Designing a minibinder against YhfA

The starting design is a helical minibinder of 83 residues, modelled against the protein YhfA from Staphylococcaceae. Its fourth helix lies across helices of the target, with support from its first and third helices, a loop and its C-terminal tail.

Target sequence, which may be a single domain of the protein: MKVHLNWQGKLKFESTGETTGYTVAMDANEAAGGDASAPSPMEMVLHGAAGCMAIDIGVILRHHMDKVTKLEIEADGERADTEPKYYKHITMNILIDGNITAKQAVRAAELSKDKYCSAVHSLVADVDINVILNGEAV

Starting design: RSLEERLEEARERVYRALEAGESSRVLRRAVNRAIRVLREVKRADPAQEDFVNESIDDLENADFDEALMLLVMIEDSLFYKNY

Computed backbone of the complex, before any changes:
């Protein structure tokens, strides 16, 4: 998988993936000398981790997705106190509405986190999951 | 039929057996059919040996509802996953 990243001035960059042809922008915040005009690189890492896990869960639950009406992830990354400020810990709050069992929801999230999520596996961060099914922690 | 098609058929057989409330014996045979396909995948592509061996071990230790979820992800990982 390959991306081509191009400078757009100041601290702004555009990156195009060869697999999909889609372009994303990244920028630094004002304190760092950017314009905060697009997600930061560290924010893009969280988007990638949450996105990968969400797709895993949708695939794992393939036989039950017709009964699912909501699948959302809130990802919260805790960074190291010293440089480099990598993610030490990421909490994934996984919100599912639907007519599926708590066991199905929890196992789909666990299988992604522990075994199948390529993005999570590519990170050194410890990842914890919380599954909320139909508004209740399970 | 391709290994992909045979694995999909085996997974769908596990799903339909679960939906029908079939016996543990019928379900075990359906899962074992999928395991046999996975052994053929390993022979056809030795680079997948570790993933396939771990997947078979997971399937052998799972209850049947979990085995279905594993089979979906095993099939996706072998043939479709690009995310």
């Amino acid at each position: 998988m390959k991306v081509h990243l191009n400078w757009q001035g100041k601290l702004k960059f555009e990156s195009t993936g060869e697999t999909t042809g889609y372009t994303v922008a990244m920028d630094a915040n004002e304190a760092a000398g950017g314009d905060a005009s697009a997600p930061s690189p560290m924010e893009m890492v969280l988007h990638g981790a949450a996105g990968c896990m969400a797709i895993d869960i949708g695939v794992i639950l393939r036989h039950h997705m017709d009964k699912v009406t909501k699948l959302e992830i809130e990802a919260d990354g805790e960074r190291a106190d010293t440089e480099p400020k990598y993610y030490k810990h990421i909490t994934m709050n996984i919100l599912i509405d639907g007519n599926i069992t708590a066991k199905q929801a929890v196992r789909a999230a666990e299988l992604s986190k522990d075994k199948y999520c390529s993005a999570v596996h590519s990170l050194v961060a410890d990842v914890d999951i919380n599954v909320i099914l139909n508004g209740e922690a399970v | 039929r391709s290994l992909e098609e045979r694995l999909e058929e085996a997974r769908e057989r596990v799903y339909r057996a679960l939906e029908a409330g079939e016996s543990s014996r019928v379900l075990r045979r359906a899962v074992n059919r999928a395991i046999r396909v996975l052994r053929e995948v390993k022979r056809a592509d030795p680079a997948q040996e570790d993933f396939v061996n771990e997947s078979i071990d997971d399937l052998e230790n799972a209850d049947f509802d979990e085995a279905l979820m594993l089979l979906v992800m095993i099939e996706d990982s072998l043939f479709y996953k690009n995310y």

At the centre of the interface, the binder's Met69, Leu70, Val72 and Met73 cover a largely hydrophobic target surface that includes Val59, Ile60, Leu111 and Tyr116. Beside it, acidic binder residues pair with the target's Lys103, Arg107 and Lys115. The first helix meets target His63, while the tail places Lys81 and Tyr83 against target Asp56. All structures and effects on binding described here are computed, not measured. Each mutant is made from and compared with the working design, the best so far, which is initially the starting design.

The first mutant combines Y15F and E66D. Binder Tyr15, in the first helix, rests against target His63, and Glu66, in the fourth, forms a salt bridge with target Arg107. Predicted affinity is about the same, and neither substitution is kept. Phe15 and Asp66 preserve these interactions, although binder Leu70 loses contact with target Leu111. The tyrosine hydroxyl and the extra length of glutamate both appear dispensable.

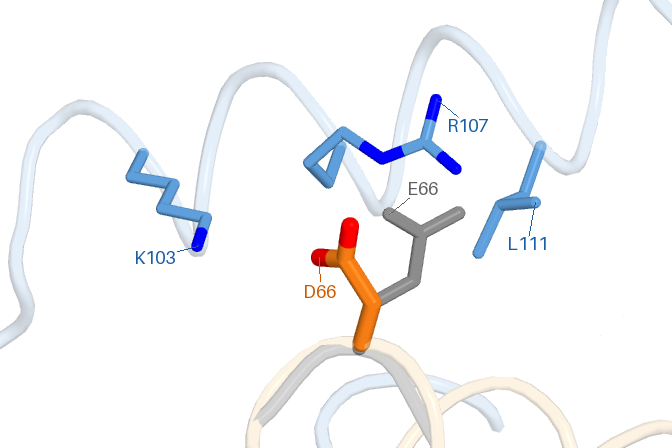
E66D near target Lys103, Arg107 and Leu111, with the old side chain in gray, the new one in orange and target residues in blue. In every panel, a dashed line is a polar contact in that particular model; some don't hold up in repeat predictions, and the text doesn't count them.

V72L and Y83D are made together. Binder Val72 touches target Val59 and Arg62, while binder Tyr83 lies against target Ile55 and Asp56 and hydrogen bonds to the latter. The mutant is predicted to bind worse and is dropped. Leu72 contacts target Ile60, Arg62 and His63, but Asp83 only grazes target Met1 and Ser118. Replacing a ring with a carboxylate near an acidic target residue is a plausible cause, though the two effects are not separated.

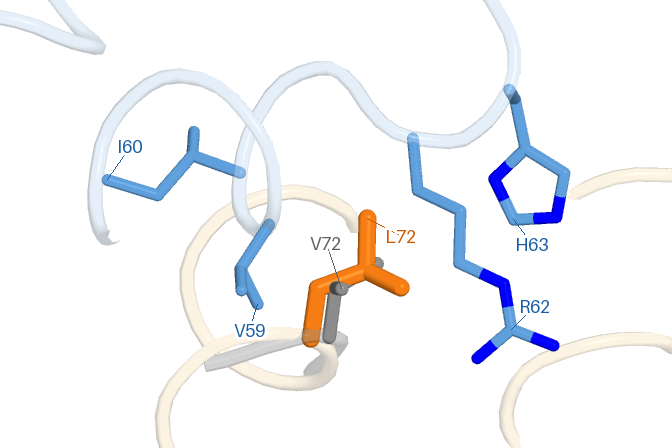
V72L beside target Val59, Ile60, Arg62 and His63.

Y15Q replaces the binder ring that rests on target His63, and the accompanying N82G removes a tail side chain that just brushes target Met1 and Thr19. Predicted affinity decreases sharply, and the pair is discarded. The mutant cannot be placed reliably on the target, so its contacts are unknown. Lost aromatic packing, a more flexible tail or both could be responsible.

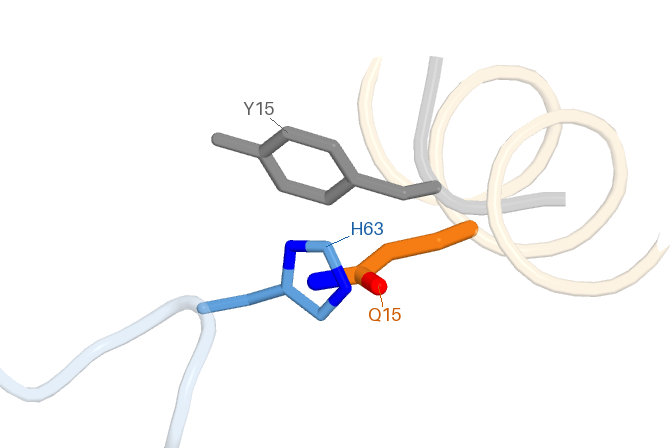
Y15Q and target His63, with the mutant laid onto the pose of the working design.

Y83G, on its own, removes the tail side chain that contacts target Ile55 and Asp56. This mutant is a poorer predicted binder and is not kept. Gly83 has no stable partner, and the salt bridge from binder Lys81 to target Asp56 disappears. Binder Phe51 and Asp76 also lose their packing against target Tyr116 and Val59, respectively. The ring probably anchors the tail and helps hold other contacts in place.

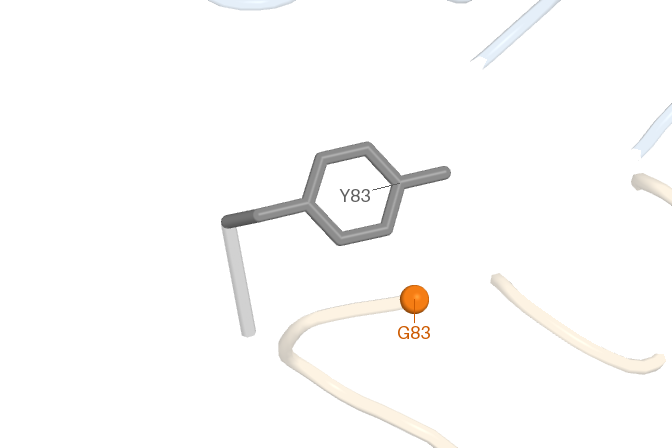
Y83G, with the old binder laid onto the new pose and no target residue near enough to draw.

Y83W puts a larger ring in place of the same tyrosine, next to target Ile55 and Asp56. It scores about level with the working design, so Tyr83 stays. Trp83 lies against target Cys52, Ile55 and Val59 and still hydrogen bonds to Asp56. Both side chains combine an aromatic face with a hydrogen bond donor, which may be why either serves.

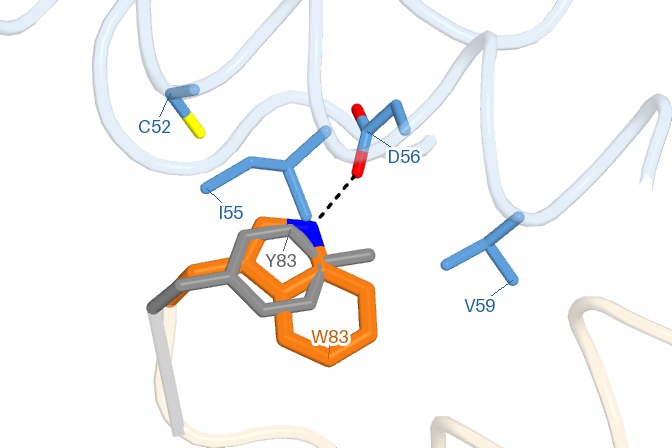
Y83W with target Cys52, Ile55, Asp56 and Val59.

D58R reverses the charge of a residue in the binder's third helix that pairs with target Lys115. The substitution is expected to reduce affinity and is left out. The salt bridge is gone, and Arg58 sits near the positive charge of target Arg107. Binder Leu70, Met73 and Tyr83 also lose some packing. This basic part of the target seems to suit an acidic partner.

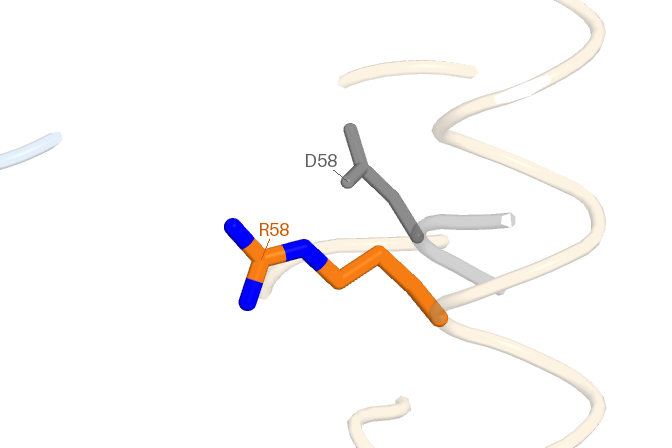
D58R, shown with the old binder superimposed on the new pose and no target residue within drawing range.

D63W alters the loop before the binder's fourth helix, where Asp63 forms a salt bridge with target Lys103. The mutant is predicted to bind far worse, and Asp63 is retained. No dependable bound arrangement emerges. Tryptophan cannot supply the charge pair, and its bulk may also disturb the loop, but there are no contacts to confirm either explanation.

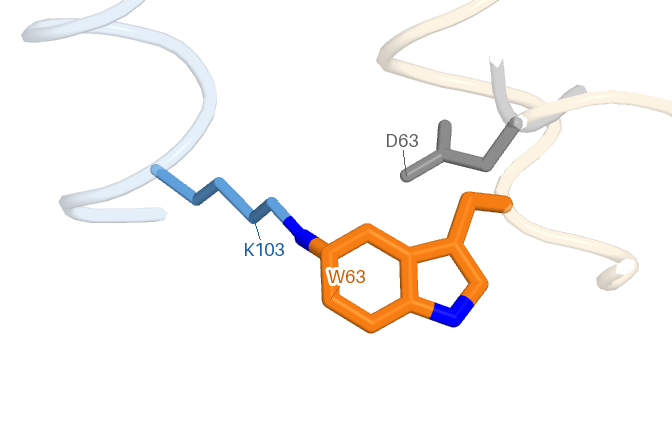
D63W beside target Lys103.

L70E introduces a charge in the fourth helix, where binder Leu70 touches target Leu111. Predicted affinity decreases, and the working design stands. Glu70 makes only glancing contact with target Tyr116. Binder Asp58 loses its salt bridge to target Lys115, and binder Leu68 and Val72 lose contact with target His63 and Arg62, respectively. A carboxylate is probably costly to bury on this nonpolar patch, even with basic residues nearby.

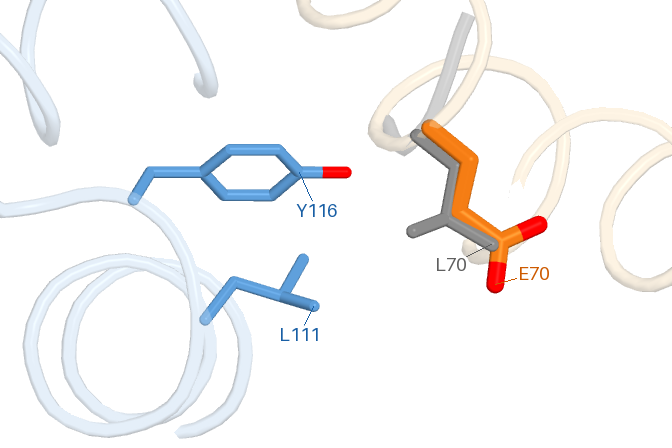
L70E with target Leu111 and Tyr116.

The next mutant carries M73L and N82W. Binder Met73 spans target Val59, Ile60 and Tyr116, whereas binder Asn82 scarcely reaches target Met1 and Thr19. It scores below the working design and is set aside. Leu73 keeps target Ile60 and Tyr116 but misses Val59, and Trp82 settles against target Thr19 and Thr20. Branched leucine may lack the reach of methionine, although the bulky tail residue could also be at fault.

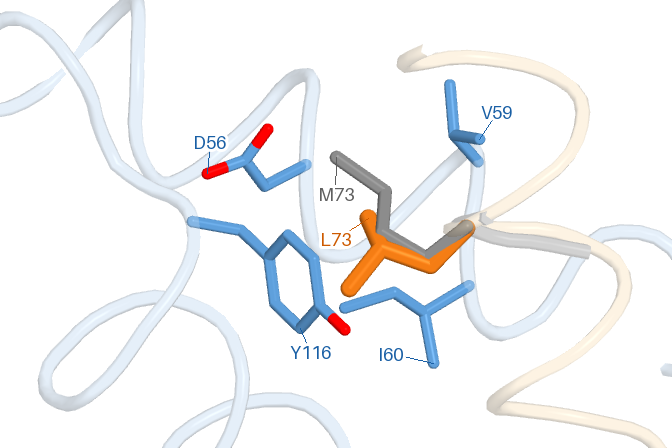
M73L among target Asp56, Val59, Ile60 and Tyr116.

E66D is now paired with V72I, changing the binder glutamate that pairs with target Arg107 and the valine that touches target Val59 and Arg62. Predicted binding is essentially unchanged, and neither is adopted. Asp66 keeps the salt bridge, and Ile72 adds contacts with target Ile60 and His63. Elsewhere, binder Glu12 and Asp65 gain polar contacts while Leu68 and Leu70 lose packing, so gains and losses may cancel.

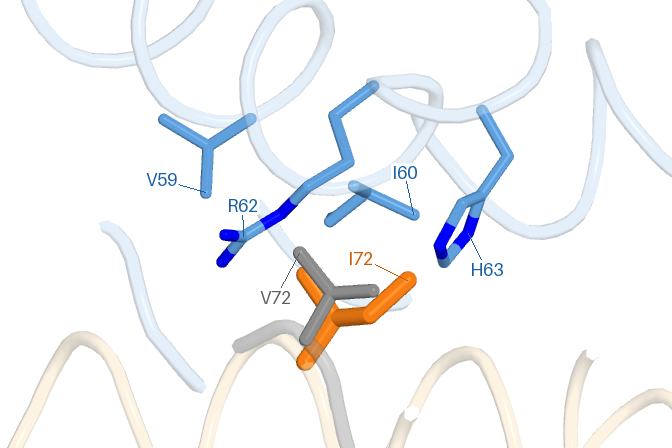
V72I against target Val59, Ile60, Arg62 and His63.

D63I and M69R replace the binder aspartate paired with target Lys103 and the methionine lying on target Ile60 and Gln104. The result is a much poorer predicted binder, which is discarded. Ile63 hardly meets target Lys103. Arg69 lies along target Ile60, Arg107 and Leu111, but brings its positive charge close to Lys103. Removing an acid and adding a base probably both work against this positive surface, though their shares are unknown.

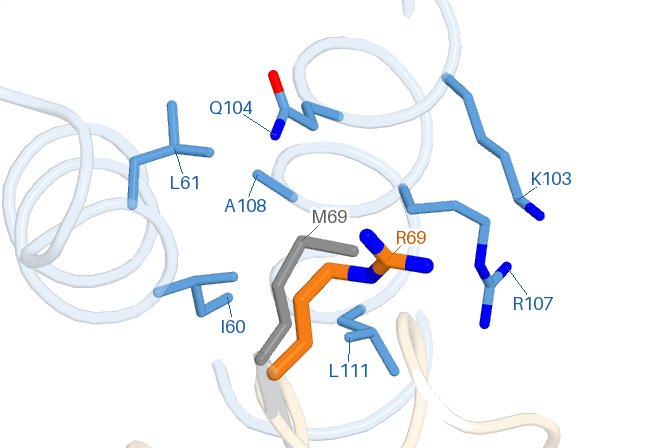
M69R with target residues including Ile60, Lys103, Gln104, Arg107 and Leu111.

M69F alone swaps that methionine, on target Ile60 and Gln104, for an aromatic residue. Predicted affinity holds about steady, so the working design is unchanged. Phe69 retains both partners and also reaches target Leu61, His64, Arg107 and Leu111, while binder Leu70 loses contact with Leu111. The site appears to have room for a ring, but broader contact does not by itself bring a predicted gain.

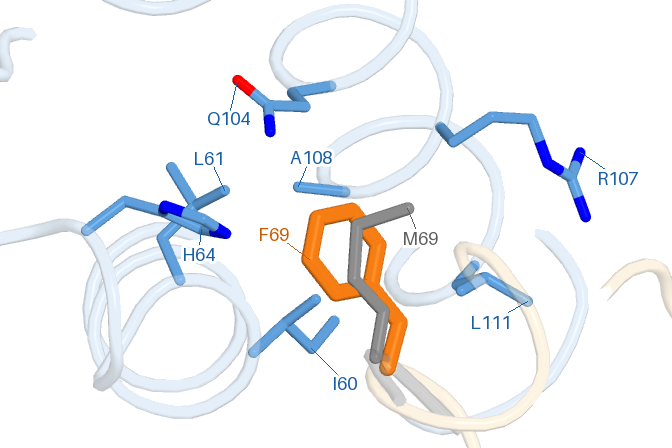
M69F with target residues including Ile60, Leu61, His64, Gln104, Arg107 and Leu111.

D65T comes with Y83L. Binder Asp65, early in the fourth helix, only skims target Gln104, while Tyr83 holds the tail against target Ile55 and Asp56. The pair is expected to reduce affinity and is not carried forward. Thr65 remains marginal at Gln104, and Leu83 finds no lasting contact. This fits the idea that the tail needs a hydrogen bonding ring more than simple hydrophobicity, though Thr65 may contribute.

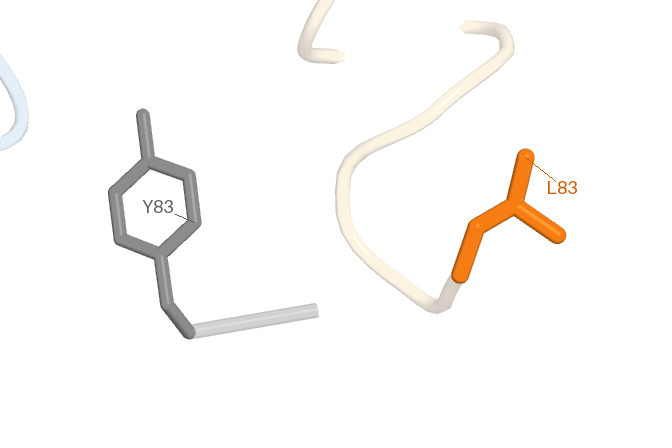
Y83L, with the old binder overlaid on the new pose and no target residue close enough to show.

V72N places a polar amide in the fourth helix, where binder Val72 contacts target Val59 and Arg62. The mutant is predicted to bind better and becomes the working design. Asn72 sits against target Ile60 and Arg62, and hydrogen bonds to the Ile60 backbone and to target His63. Binder Glu12 also gains a hydrogen bond to His63, but that bond appears in the Leu72 and Ile72 mutants too, with no predicted improvement. The amide's own hydrogen bonds are therefore the likelier explanation.

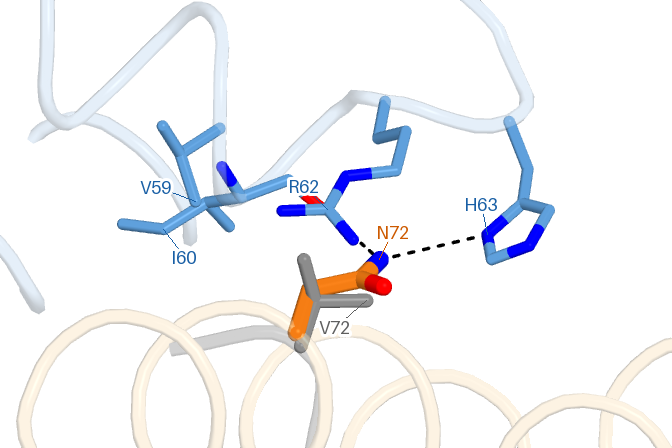
V72N next to target Val59, Ile60, Arg62 and His63.

Y83W is tried with Asn72 in place, where binder Tyr83 touches target Cys52, Ile55 and Asp56. It is predicted to bind about as well as the working design, and tyrosine is retained. Trp83 again contacts target Cys52, Ile55 and Val59 and hydrogen bonds to Asp56, while binder Asp76 gains a salt bridge to target Arg62. The two rings still look interchangeable.

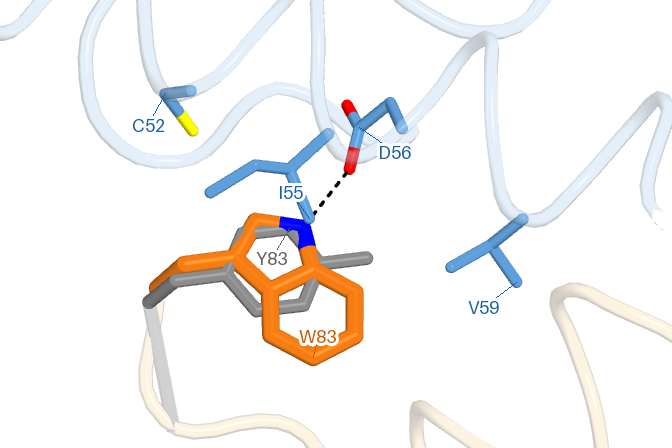
Y83W in the Asn72 design, with target Cys52, Ile55, Asp56 and Val59.

D65E and M69F are combined in the fourth helix. Binder Asp65 has no stable target contact in the working design, and Met69 rests on target Ile60 and Gln104. Predicted affinity increases, and both substitutions are kept. Glu65 lies against target Gln104 and hydrogen bonds to it, and Phe69 contacts target Ile60, Leu61, His64, Gln104 and Arg107. Binder Leu70 shifts from target Leu111 to Tyr116. Since M69F alone makes little difference to the starting design, the longer reach of glutamate may matter. However, D65E is not tested alone, and the gain could depend on the pair or on Asn72.

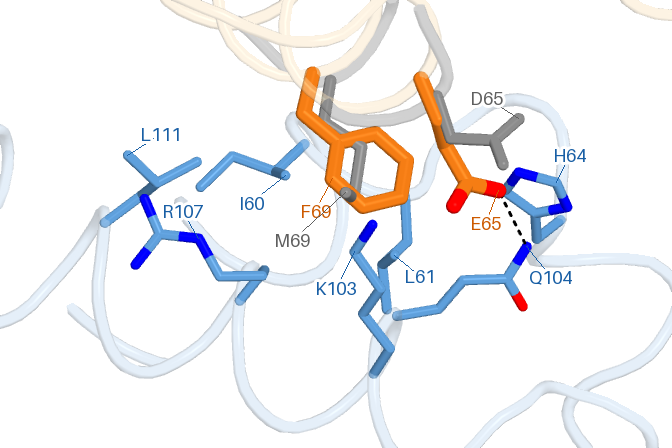
M69F and D65E with target Ile60, Leu61, His64, Lys103, Gln104, Arg107 and Leu111.

The best design overall carries D65E, M69F and V72N. It is a far better predicted binder than the starting design, and its interface is modelled with confidence.

Final design: RSLEERLEEARERVYRALEAGESSRVLRRAVNRAIRVLREVKRADPAQEDFVNESIDDLENADFEEALFLLNMIEDSLFYKNY

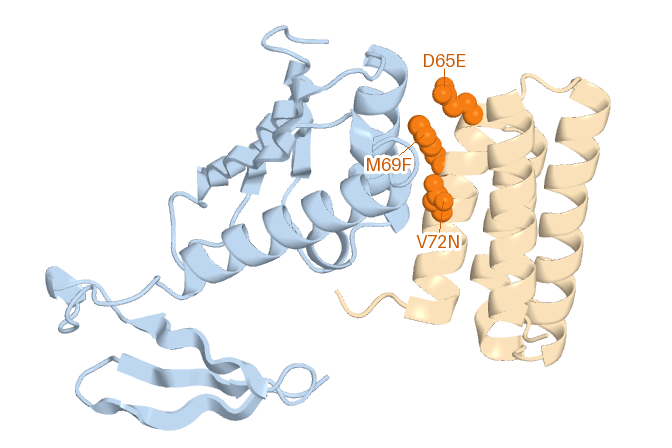
The whole final complex, with the target in pale blue, the binder in pale orange and side chains that differ from the start as orange spheres.

Against this target, the predictions favor a helix with a nonpolar centre and polar edges. Binder Phe69 or Met69, with Leu70 and Met73, covers the surface around target Ile60 and Tyr116. At binder position 72, asparagine that can hydrogen bond to the target backbone is preferred over valine or isoleucine, and Glu65 reaching target Gln104 is favored in combination with Phe69. Acidic side chains at binder positions 58, 63 and 66 suit target Lys115, Lys103 and Arg107, respectively, with either acid serving at 66. On the flanks, the predictions favor tyrosine or tryptophan at binder position 83, by target Ile55 and Asp56, and probably an aromatic ring at 15, against target His63.

The changes to avoid are positive charge facing the target's basic patch, loss of binder Asp63, a carboxylate at binder position 70 and removal of the ring at 83. Substitutions at binder positions 73 and 82 also call for caution, although the evidence there comes only from double mutants.